# Tuning a Minibinder Against a Thioredoxin Family Protein

The target is a thioredoxin family protein from Desulfobacterales, and the binder is a 64-residue minibinder.

Target sequence: MGEPIEAEKPQGLEVKVLGPGCPNCEKLEQMVYQVMETENIIGSVEHVRDLEEIASYGLVGLPALVINGEVKSVGRFPRESQLRDWFEQAAVHGH

Starting binder sequence: SRRIYIYFIAVDKNGNEFPFFRVEAEEEDAEEVKEETYELARLIARREGLRIVGAEFRYPDDDQ

Predicted structure:
């Protein structure tokens, strides 16, 4: 009998790109898909465009990136290498 | 293509003005992105008790 580990968090990576359908947020979404494909990471990507939903995060910039419920970037375009690091950390329970 | 920041400027109830909401975009898209993000900036500012009073474009200059 092993120690129970709570698996209440999703089993795969959950990524949200926040922004109305502007070109900038679409490019970030494309980069997210590309990194996930290149790194063979299983997960979901949602581009949140609903203004009330985005506003509920209370963020002060765009684009914004949320990984497994944690805001990782606001008001700037992350580098591909930073995405990879965040995705790798998230796959190990986001330490 | 060159990157640009769009700063939406807010005012609080004490009359203090400050950059409140920053959007990074490519310069060639700047006006479109400003138009498409303005209502979100206003909505977020309103939730914080602020009003948007303008917007400014600034290059994310390569630090001097």
């Amino acid at each position: 009998m092993g120690e129970p580990i709570e698996a209440e968090k999703p089993q795969g990576l959950e990524v949200k790109v926040l922004g109305p359908g502007c070109p900038n947020c679409e490019k970030l979404e494309q980069m997210v898909y590309q990194v996930m494909e290149t790194e063979n990471i299983i997960g979901s990507v949602e581009h949140v465009r609903d203004l009330e939903e985005i506003a509920s995060y209370g963020l002060v910039g765009l684009p914004a990136l949320v990984i497994n419920g944690e805001v990782k970037s606001v008001g700037r375009f992350p580098r591909e290498s930073q995405l990879r690091d965040w995705f790798e950390q998230a796959a190990v329970h986001g330490h | 293509s060159r990157r640009i920041y769009i700063y939406f400027i807010a005012v609080d109830k004490n009359g203090n003005e400050f950059p409140f909401f920053r959007v990074e975009a490519e310069e060639e898209d700047a006006e479109e992105v400003k138009e498409e993000t303005y209502e979100l900036a206003r909505l977020i500012a309103r939730r914080e008790g602020l009003r948007i009073v303008g917007a400014e474009f600034r290059y994310p200059d390569d630090d001097q």

Nothing here was tested in the lab: the structures and the effects on binding are all computed predictions.

## V23Q, E24V, L40W and I44W

This variant changes two neighbours on the binder's strand 2 and two residues on its helix 1. In the starting design, Val23 rests on the target's Leu62, and Leu40 sits among Leu51, Ile54, Ala55 and Leu62. Ile44 covers Ala55. Glu24 pairs through its backbone with Asn24 and Leu62, while its side chain hydrogen-bonds to the backbone of Phe77 and lies against Arg76 and Phe77.

The variant ranks far worse, and the starting design remains the parent sequence. The model finds no reliable placement for the new side chains, so their contacts can't be read. Two bulky tryptophans may be too large for the space leucine and isoleucine filled, but four mutations together leave the blame unassigned.

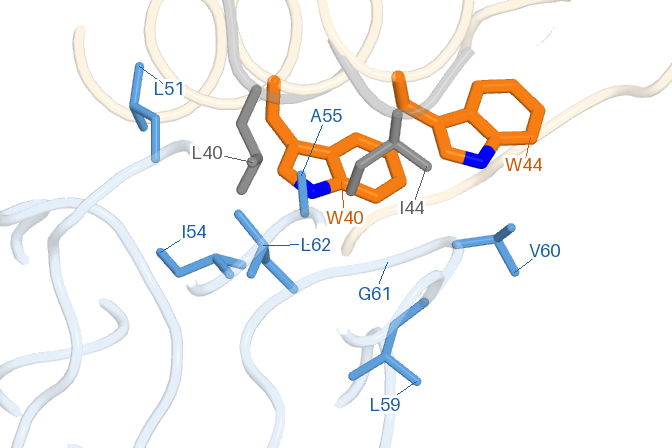
L40W and I44W in orange, the old side chains in gray and the target's Leu51, Ile54, Ala55, Leu59, Val60, Gly61 and Leu62 in blue, with the variant laid onto the earlier pose. Each close-up shows one of several predicted models, with close polar atoms joined by dashes; the text counts only contacts that most of the models share.

## F21L and L43R

Phe21, on strand 2, spreads over the target's Val60, Gly61 and Leu62. Leu43, on helix 1, touches Leu51, Glu52 and Ala55.

The modelled interface deteriorates, and neither mutation is kept. Arg43 gains a salt bridge with Glu52 but gives up Leu51 and Ala55, while Leu21 no longer reaches Leu62. The likely cost is lost hydrophobic contact, which one new salt bridge does not repay.

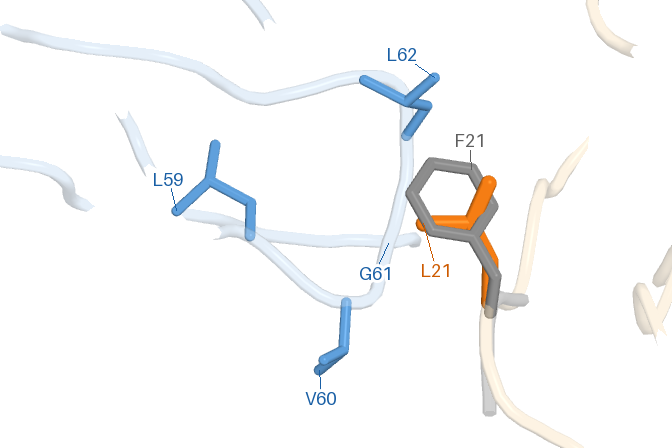
F21L beside the target's Leu59, Val60, Gly61 and Leu62.

## F20S

Phe20, next door on strand 2, lies against the target's Val60. Here it changes alone.

The modelled interaction gets far weaker, so Phe20 stays. Ser20 only grazes Val60, and contacts elsewhere vanish too: the binder's Glu26 with Lys27, Glu32 with Pro23 and Glu36 with Cys22. A small, polar serine probably can't replace the hydrophobic surface of phenylalanine.

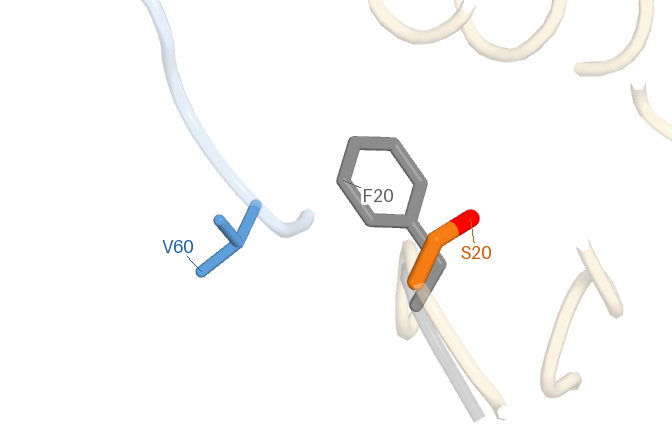
F20S beside the target's Val60.

## F21A and E26D

Phe21 again covers Val60, Gly61 and Leu62 in the parent sequence. Glu26, further along strand 2, forms a salt bridge with the target's Lys27.

This pair is predicted to be very harmful and is dropped. Asp26 keeps the salt bridge, though not the closer packing on Lys27. Ala21 reaches only Val60, so the lost bulk at position 21 is the more likely problem, though the pair doesn't prove it.

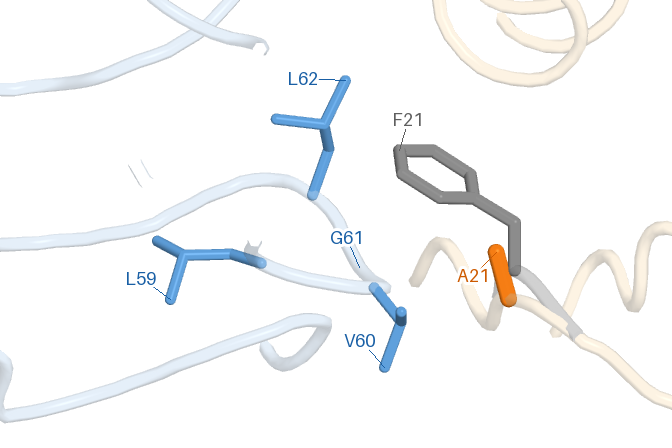
F21A beside the target's Leu59, Val60, Gly61 and Leu62.

## R3L, F20M, E39H and R47K

Arg3, on strand 1, brushes the target's Asn24 and Phe77, and Phe20 lies against Val60. On helix 1, Glu39 grazes Leu51, while Arg47 touches Ala55 and forms a salt bridge with Glu52.

The variant ranks about level with its parent sequence, which stays in place. Lys47 keeps both of Arg47's contacts, as its matching positive charge would suggest. Leu3 gains a contact with Phe77 while Met20 has less hold on Val60, so gains and losses may offset each other.

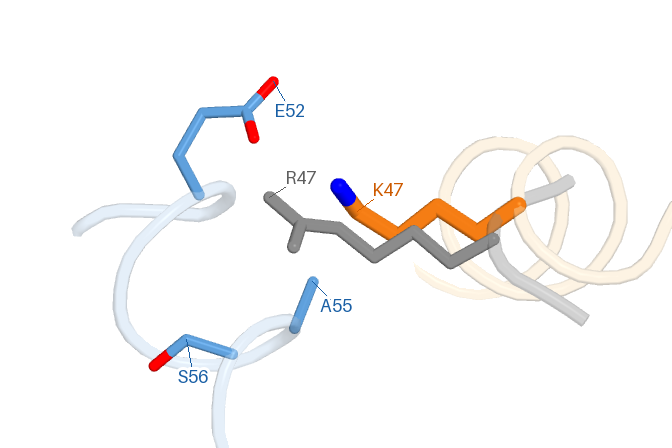
R47K beside the target's Glu52, Ala55 and Ser56.

## R3K and E24R

Arg3 has only its light touch on Asn24 and Phe77. Glu24 holds Asn24 and Leu62 through its backbone, and its side chain reaches the backbone of Phe77 and packs against Arg76 and Phe77.

The modelled interaction gets weaker, and both mutations are left behind. Lys3 has no lasting contact. Arg24 keeps the backbone pairing with Leu62 but loses the hydrogen bond to Phe77's backbone. It also puts a positive charge beside the target's Arg76, a plausible source of repulsion.

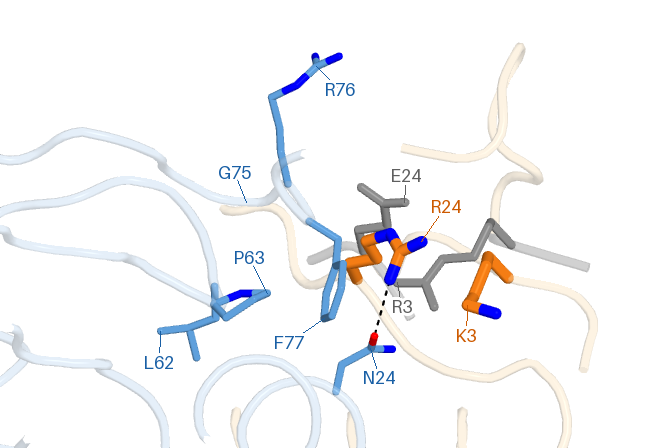
E24R and R3K beside the target's Asn24, Leu62, Pro63, Gly75, Arg76 and Phe77.

## I44V

Ile44, on helix 1, sits against the target's Ala55. This mutation trims it slightly and changes nothing else.

The modelled interface improves, and I44V is carried forward into a new parent sequence. Val44 still meets Ala55, so the listed contacts don't explain the gain. A slightly smaller side chain may simply fit better here.

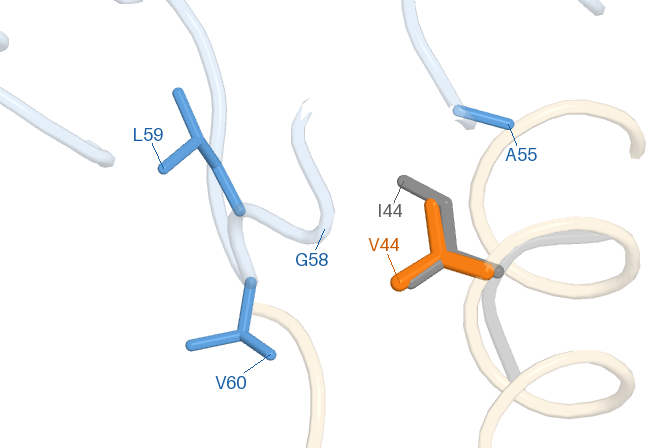
I44V beside the target's Ala55, Gly58, Leu59 and Val60.

## E26D, E32D, V33H and E39D

Glu26 forms its salt bridge with Lys27. On helix 1, Glu32 touches Pro23, Val33 touches Cys22 and Glu39 grazes Leu51.

Taken together, these are predicted to be harmless but no help, and the parent sequence stands. Asp26 keeps the salt bridge and His33 adds Asn24 to its Cys22 contact, but the shorter Asp32 loses Pro23. The mixed changes fit a flat result.

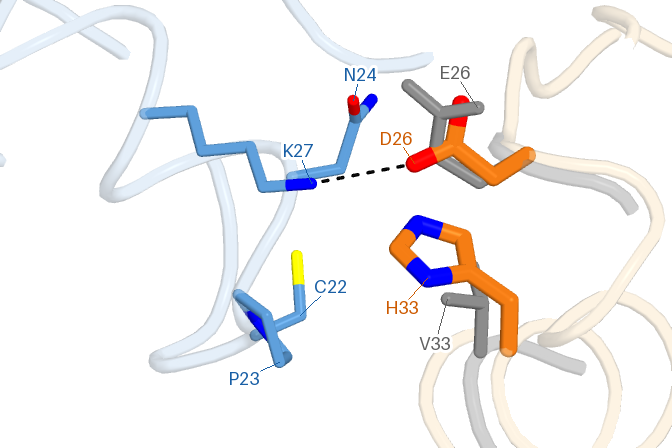
V33H and E26D beside the target's Cys22, Pro23, Asn24 and Lys27.

## R3N, F20W, V23Y and L40R

Arg3 brushes Asn24 and Phe77, Phe20 covers Val60, and Val23 rests on Leu62. Leu40 fills the space between Leu51, Ile54, Ala55 and Leu62.

The variant ranks far worse and is discarded. The model can't settle on a trustworthy arrangement, so no new contacts can be described. A charged arginine is a poor match for the hydrophobic surroundings of Leu40, but the other three mutations could also contribute.

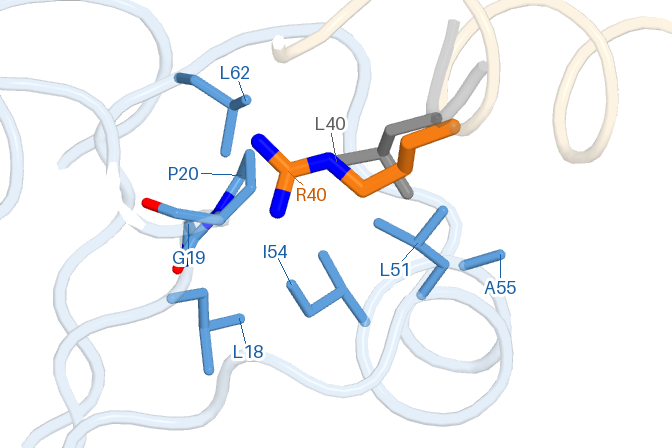
L40R beside the target's Leu18, Gly19, Pro20, Leu51, Ile54, Ala55 and Leu62, with the variant laid onto the earlier pose.

## R22K, E24S, A25P and L43I

Arg22 pairs through its backbone with the target's Val60 and Leu62, while its side chain hydrogen-bonds to Gly75's backbone near the like-charged Arg76. Glu24 makes its usual contacts with Asn24, Leu62, Arg76 and Phe77. Ala25 skims Asn24, and Leu43 touches Leu51 and Glu52.

The modelled interaction barely changes, and none of the four is kept. Lys22 retains the backbone pairing, and Ile43 retains Leu51. Ser24, small but polar, still hydrogen-bonds to the backbone of Gly75, Arg76 and Phe77, which may be why losing Glu24's charge costs little here.

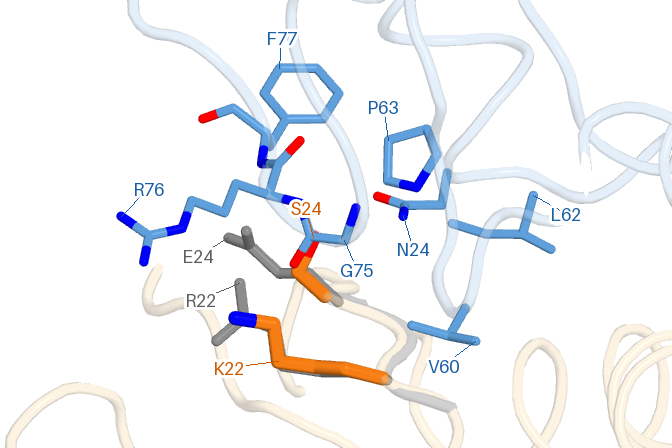
E24S and R22K beside the target's Asn24, Val60, Leu62, Pro63, Gly75, Arg76 and Phe77.

## R22K, E26Q, L43I and E48R

R22K and L43I return with new partners. Arg22 and Leu43 start from the contacts just described, Glu26 has its salt bridge with Lys27, and Glu48, on helix 1, has no steady contact with the target.

The modelled interface improves, and all four mutations join the parent sequence. Gln26 swaps the salt bridge for a hydrogen bond and packing on Lys27. Arg48 gains a hydrogen bond to Gly58's backbone, a likely contributor, though the group hides each mutation's share.

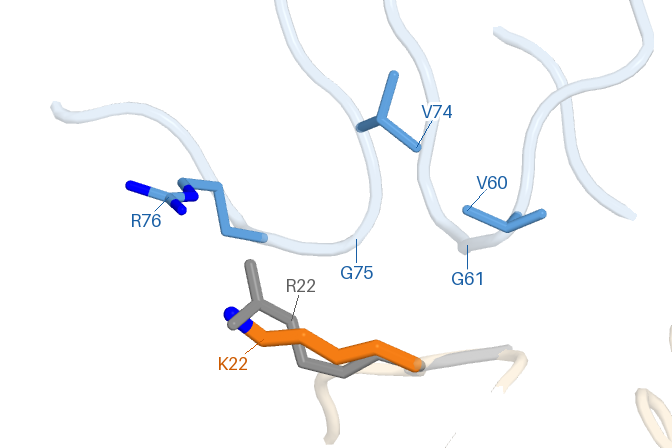
R22K beside the target's Val60, Gly61, Val74, Gly75 and Arg76.

## A25T and E36L

Ala25 skims the target's Asn24 from strand 2. Glu36, on helix 1, sits against Cys22.

This pair is predicted to be helpful, and both mutations are carried forward. Thr25 makes the same light contact as alanine, and Leu36 only grazes Pro20 and Cys22. The contacts don't explain the gain, and the pair can't be separated.

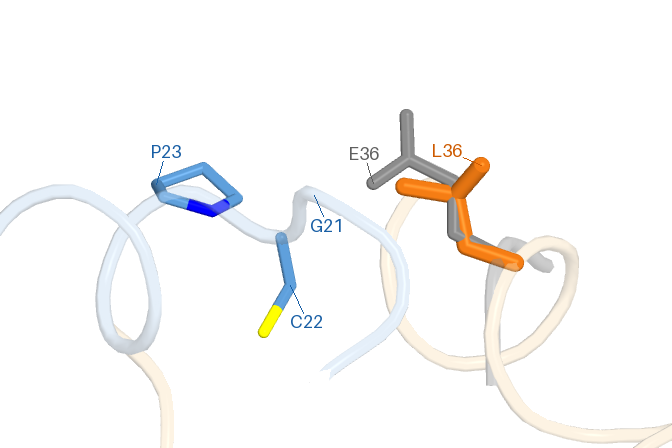
E36L beside the target's Gly21, Cys22 and Pro23.

## T37R

Thr37, on helix 1, touches the target's Leu62. This is a single mutation to a much larger, charged residue.

The modelled interaction gets far weaker, so threonine stays. Arg37 does gain a hydrogen bond to Pro20's backbone and contacts with Pro20 and Cys22. However, its own contact with Leu62 disappears, as do Val23's with Leu62 and Val33's with Cys22. Arginine's bulk probably disturbs its neighbours.

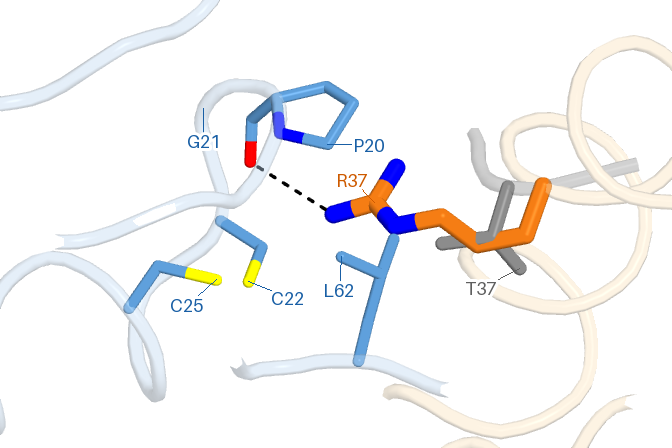
T37R beside the target's Pro20, Gly21, Cys22, Cys25 and Leu62.

## F21E

Phe21 covers Val60, Gly61 and Leu62, and this time it changes alone.

The variant ranks far worse, and Phe21 is retained. Glu21 touches only Val60, the whole binder shifts, and Lys22 loses its backbone pairing with Val60 and Leu62. A negative charge suits this hydrophobic patch badly, which probably drives the shift.

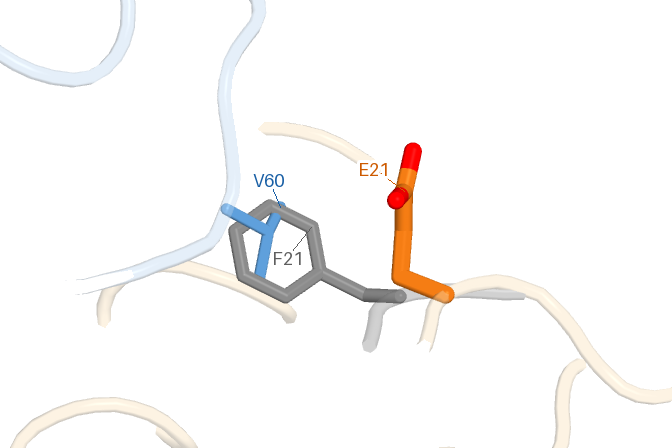
F21E beside the target's Val60, with the old binder laid onto the new pose.

## R47H

Arg47, on helix 1, forms a salt bridge with the target's Glu52, hydrogen-bonds to Ala55's backbone and packs against Ala55.

The modelled interaction stays about the same, and the parent sequence keeps arginine. His47 merely grazes Ala55, so the salt bridge seems to add little to the prediction, perhaps because it sits in a polar setting.

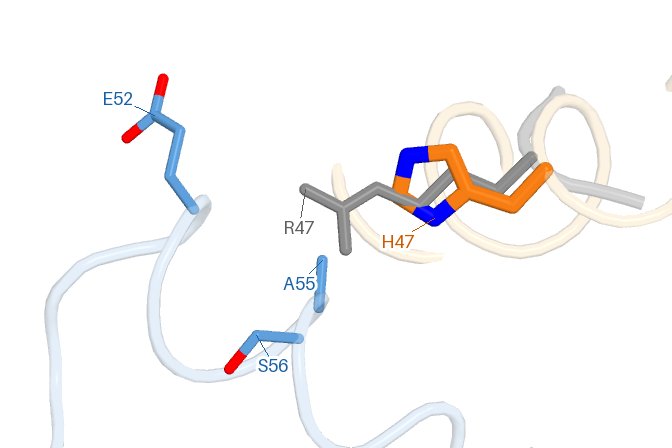
R47H beside the target's Glu52, Ala55 and Ser56.

## R46Q

Arg46, next to Arg47 on helix 1, has no steady contact with the target.

The mutation is predicted to be harmless, with no gain to carry forward. Gln46 makes no steady contact either, so removing the charge changes little.

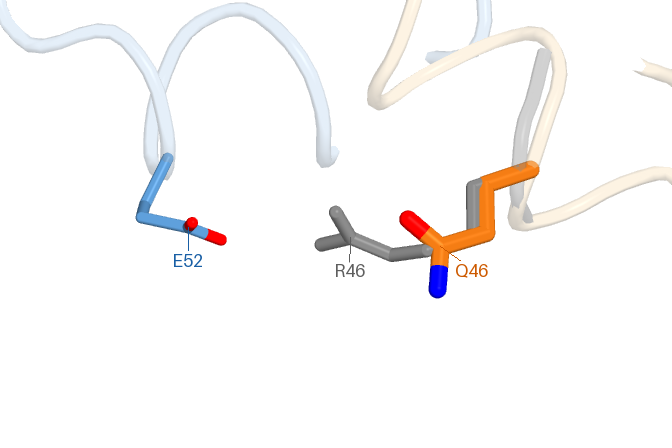
R46Q beside the target's Glu52.

## F21M and K22Y

Phe21 covers Val60, Gly61 and Leu62. Lys22 pairs through its backbone with Val60 and Leu62 and packs on Gly75.

The modelled interface deteriorates badly, and neither mutation is kept. Met21 loses Gly61, and Tyr22 keeps the backbone pairing but loses Gly75. Glu24's contact with Phe77 and Thr37's with Leu62 go too. Methionine lacks the flat aromatic ring of phenylalanine, a possible reason, but K22Y may share the blame.

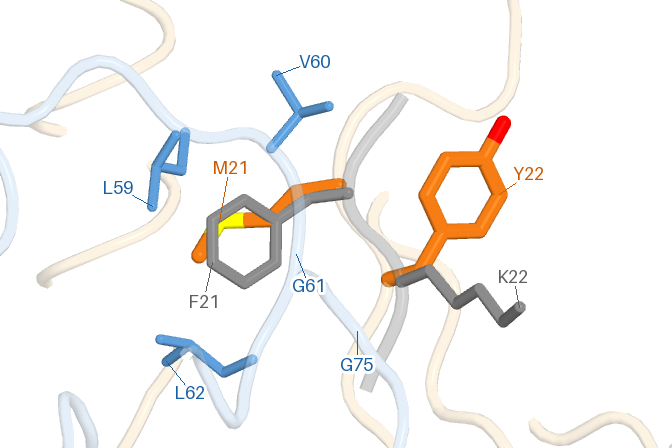
K22Y and F21M beside the target's Leu59, Val60, Gly61, Leu62 and Gly75.

## The best design

The best design is the parent sequence that emerged from A25T and E36L. It carries R22K, A25T, E26Q, E36L, L43I, I44V and E48R, and is predicted to bind far better than the starting design.

Final binder sequence: SRRIYIYFIAVDKNGNEFPFFKVETQEEDAEEVKELTYELARIVARRRGLRIVGAEFRYPDDDQ

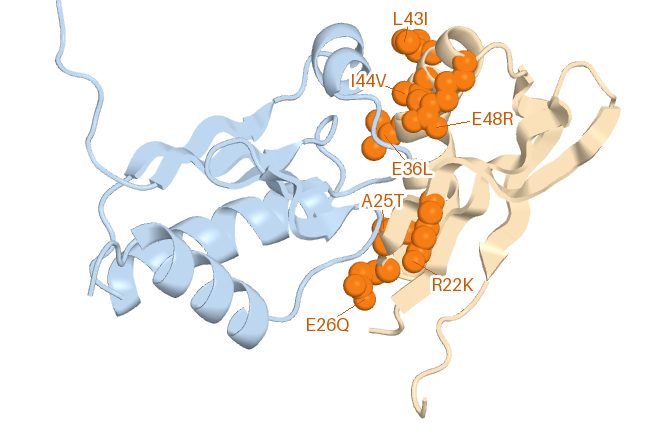
The whole final complex, with the target in pale blue, the binder in pale orange and the side chains that differ from the start as orange spheres.

## What this target wants from a binder

The predictions favor a hydrophobic strand laid along the target's Val60, Gly61 and Leu62. Position 21 is the clearest case: phenylalanine outranks every variant with leucine, alanine, glutamate or methionine there, although only glutamate was tried alone. Position 20 also wants hydrophobic bulk. Serine alone is very costly, while methionine is tolerated within a group.

On the helix, position 40 appears to want leucine among Leu51, Ile54, Ala55 and Leu62, since the groups containing tryptophan or arginine both fail. Position 44 favors a compact valine against Ala55. Position 37 favors small threonine over arginine, even though arginine finds new contacts.

Near Arg76, position 24 suits a side chain that can hydrogen-bond to the target's backbone. Glutamate does this, serine appears tolerable, and arginine is best avoided, with the caution that each change came with others. Position 47 is forgiving, and position 48 may benefit from an arginine that reaches Gly58.

The broad lesson is to protect the hydrophobic contacts first. In these predictions, a new hydrogen bond or salt bridge doesn't make up for disturbing them.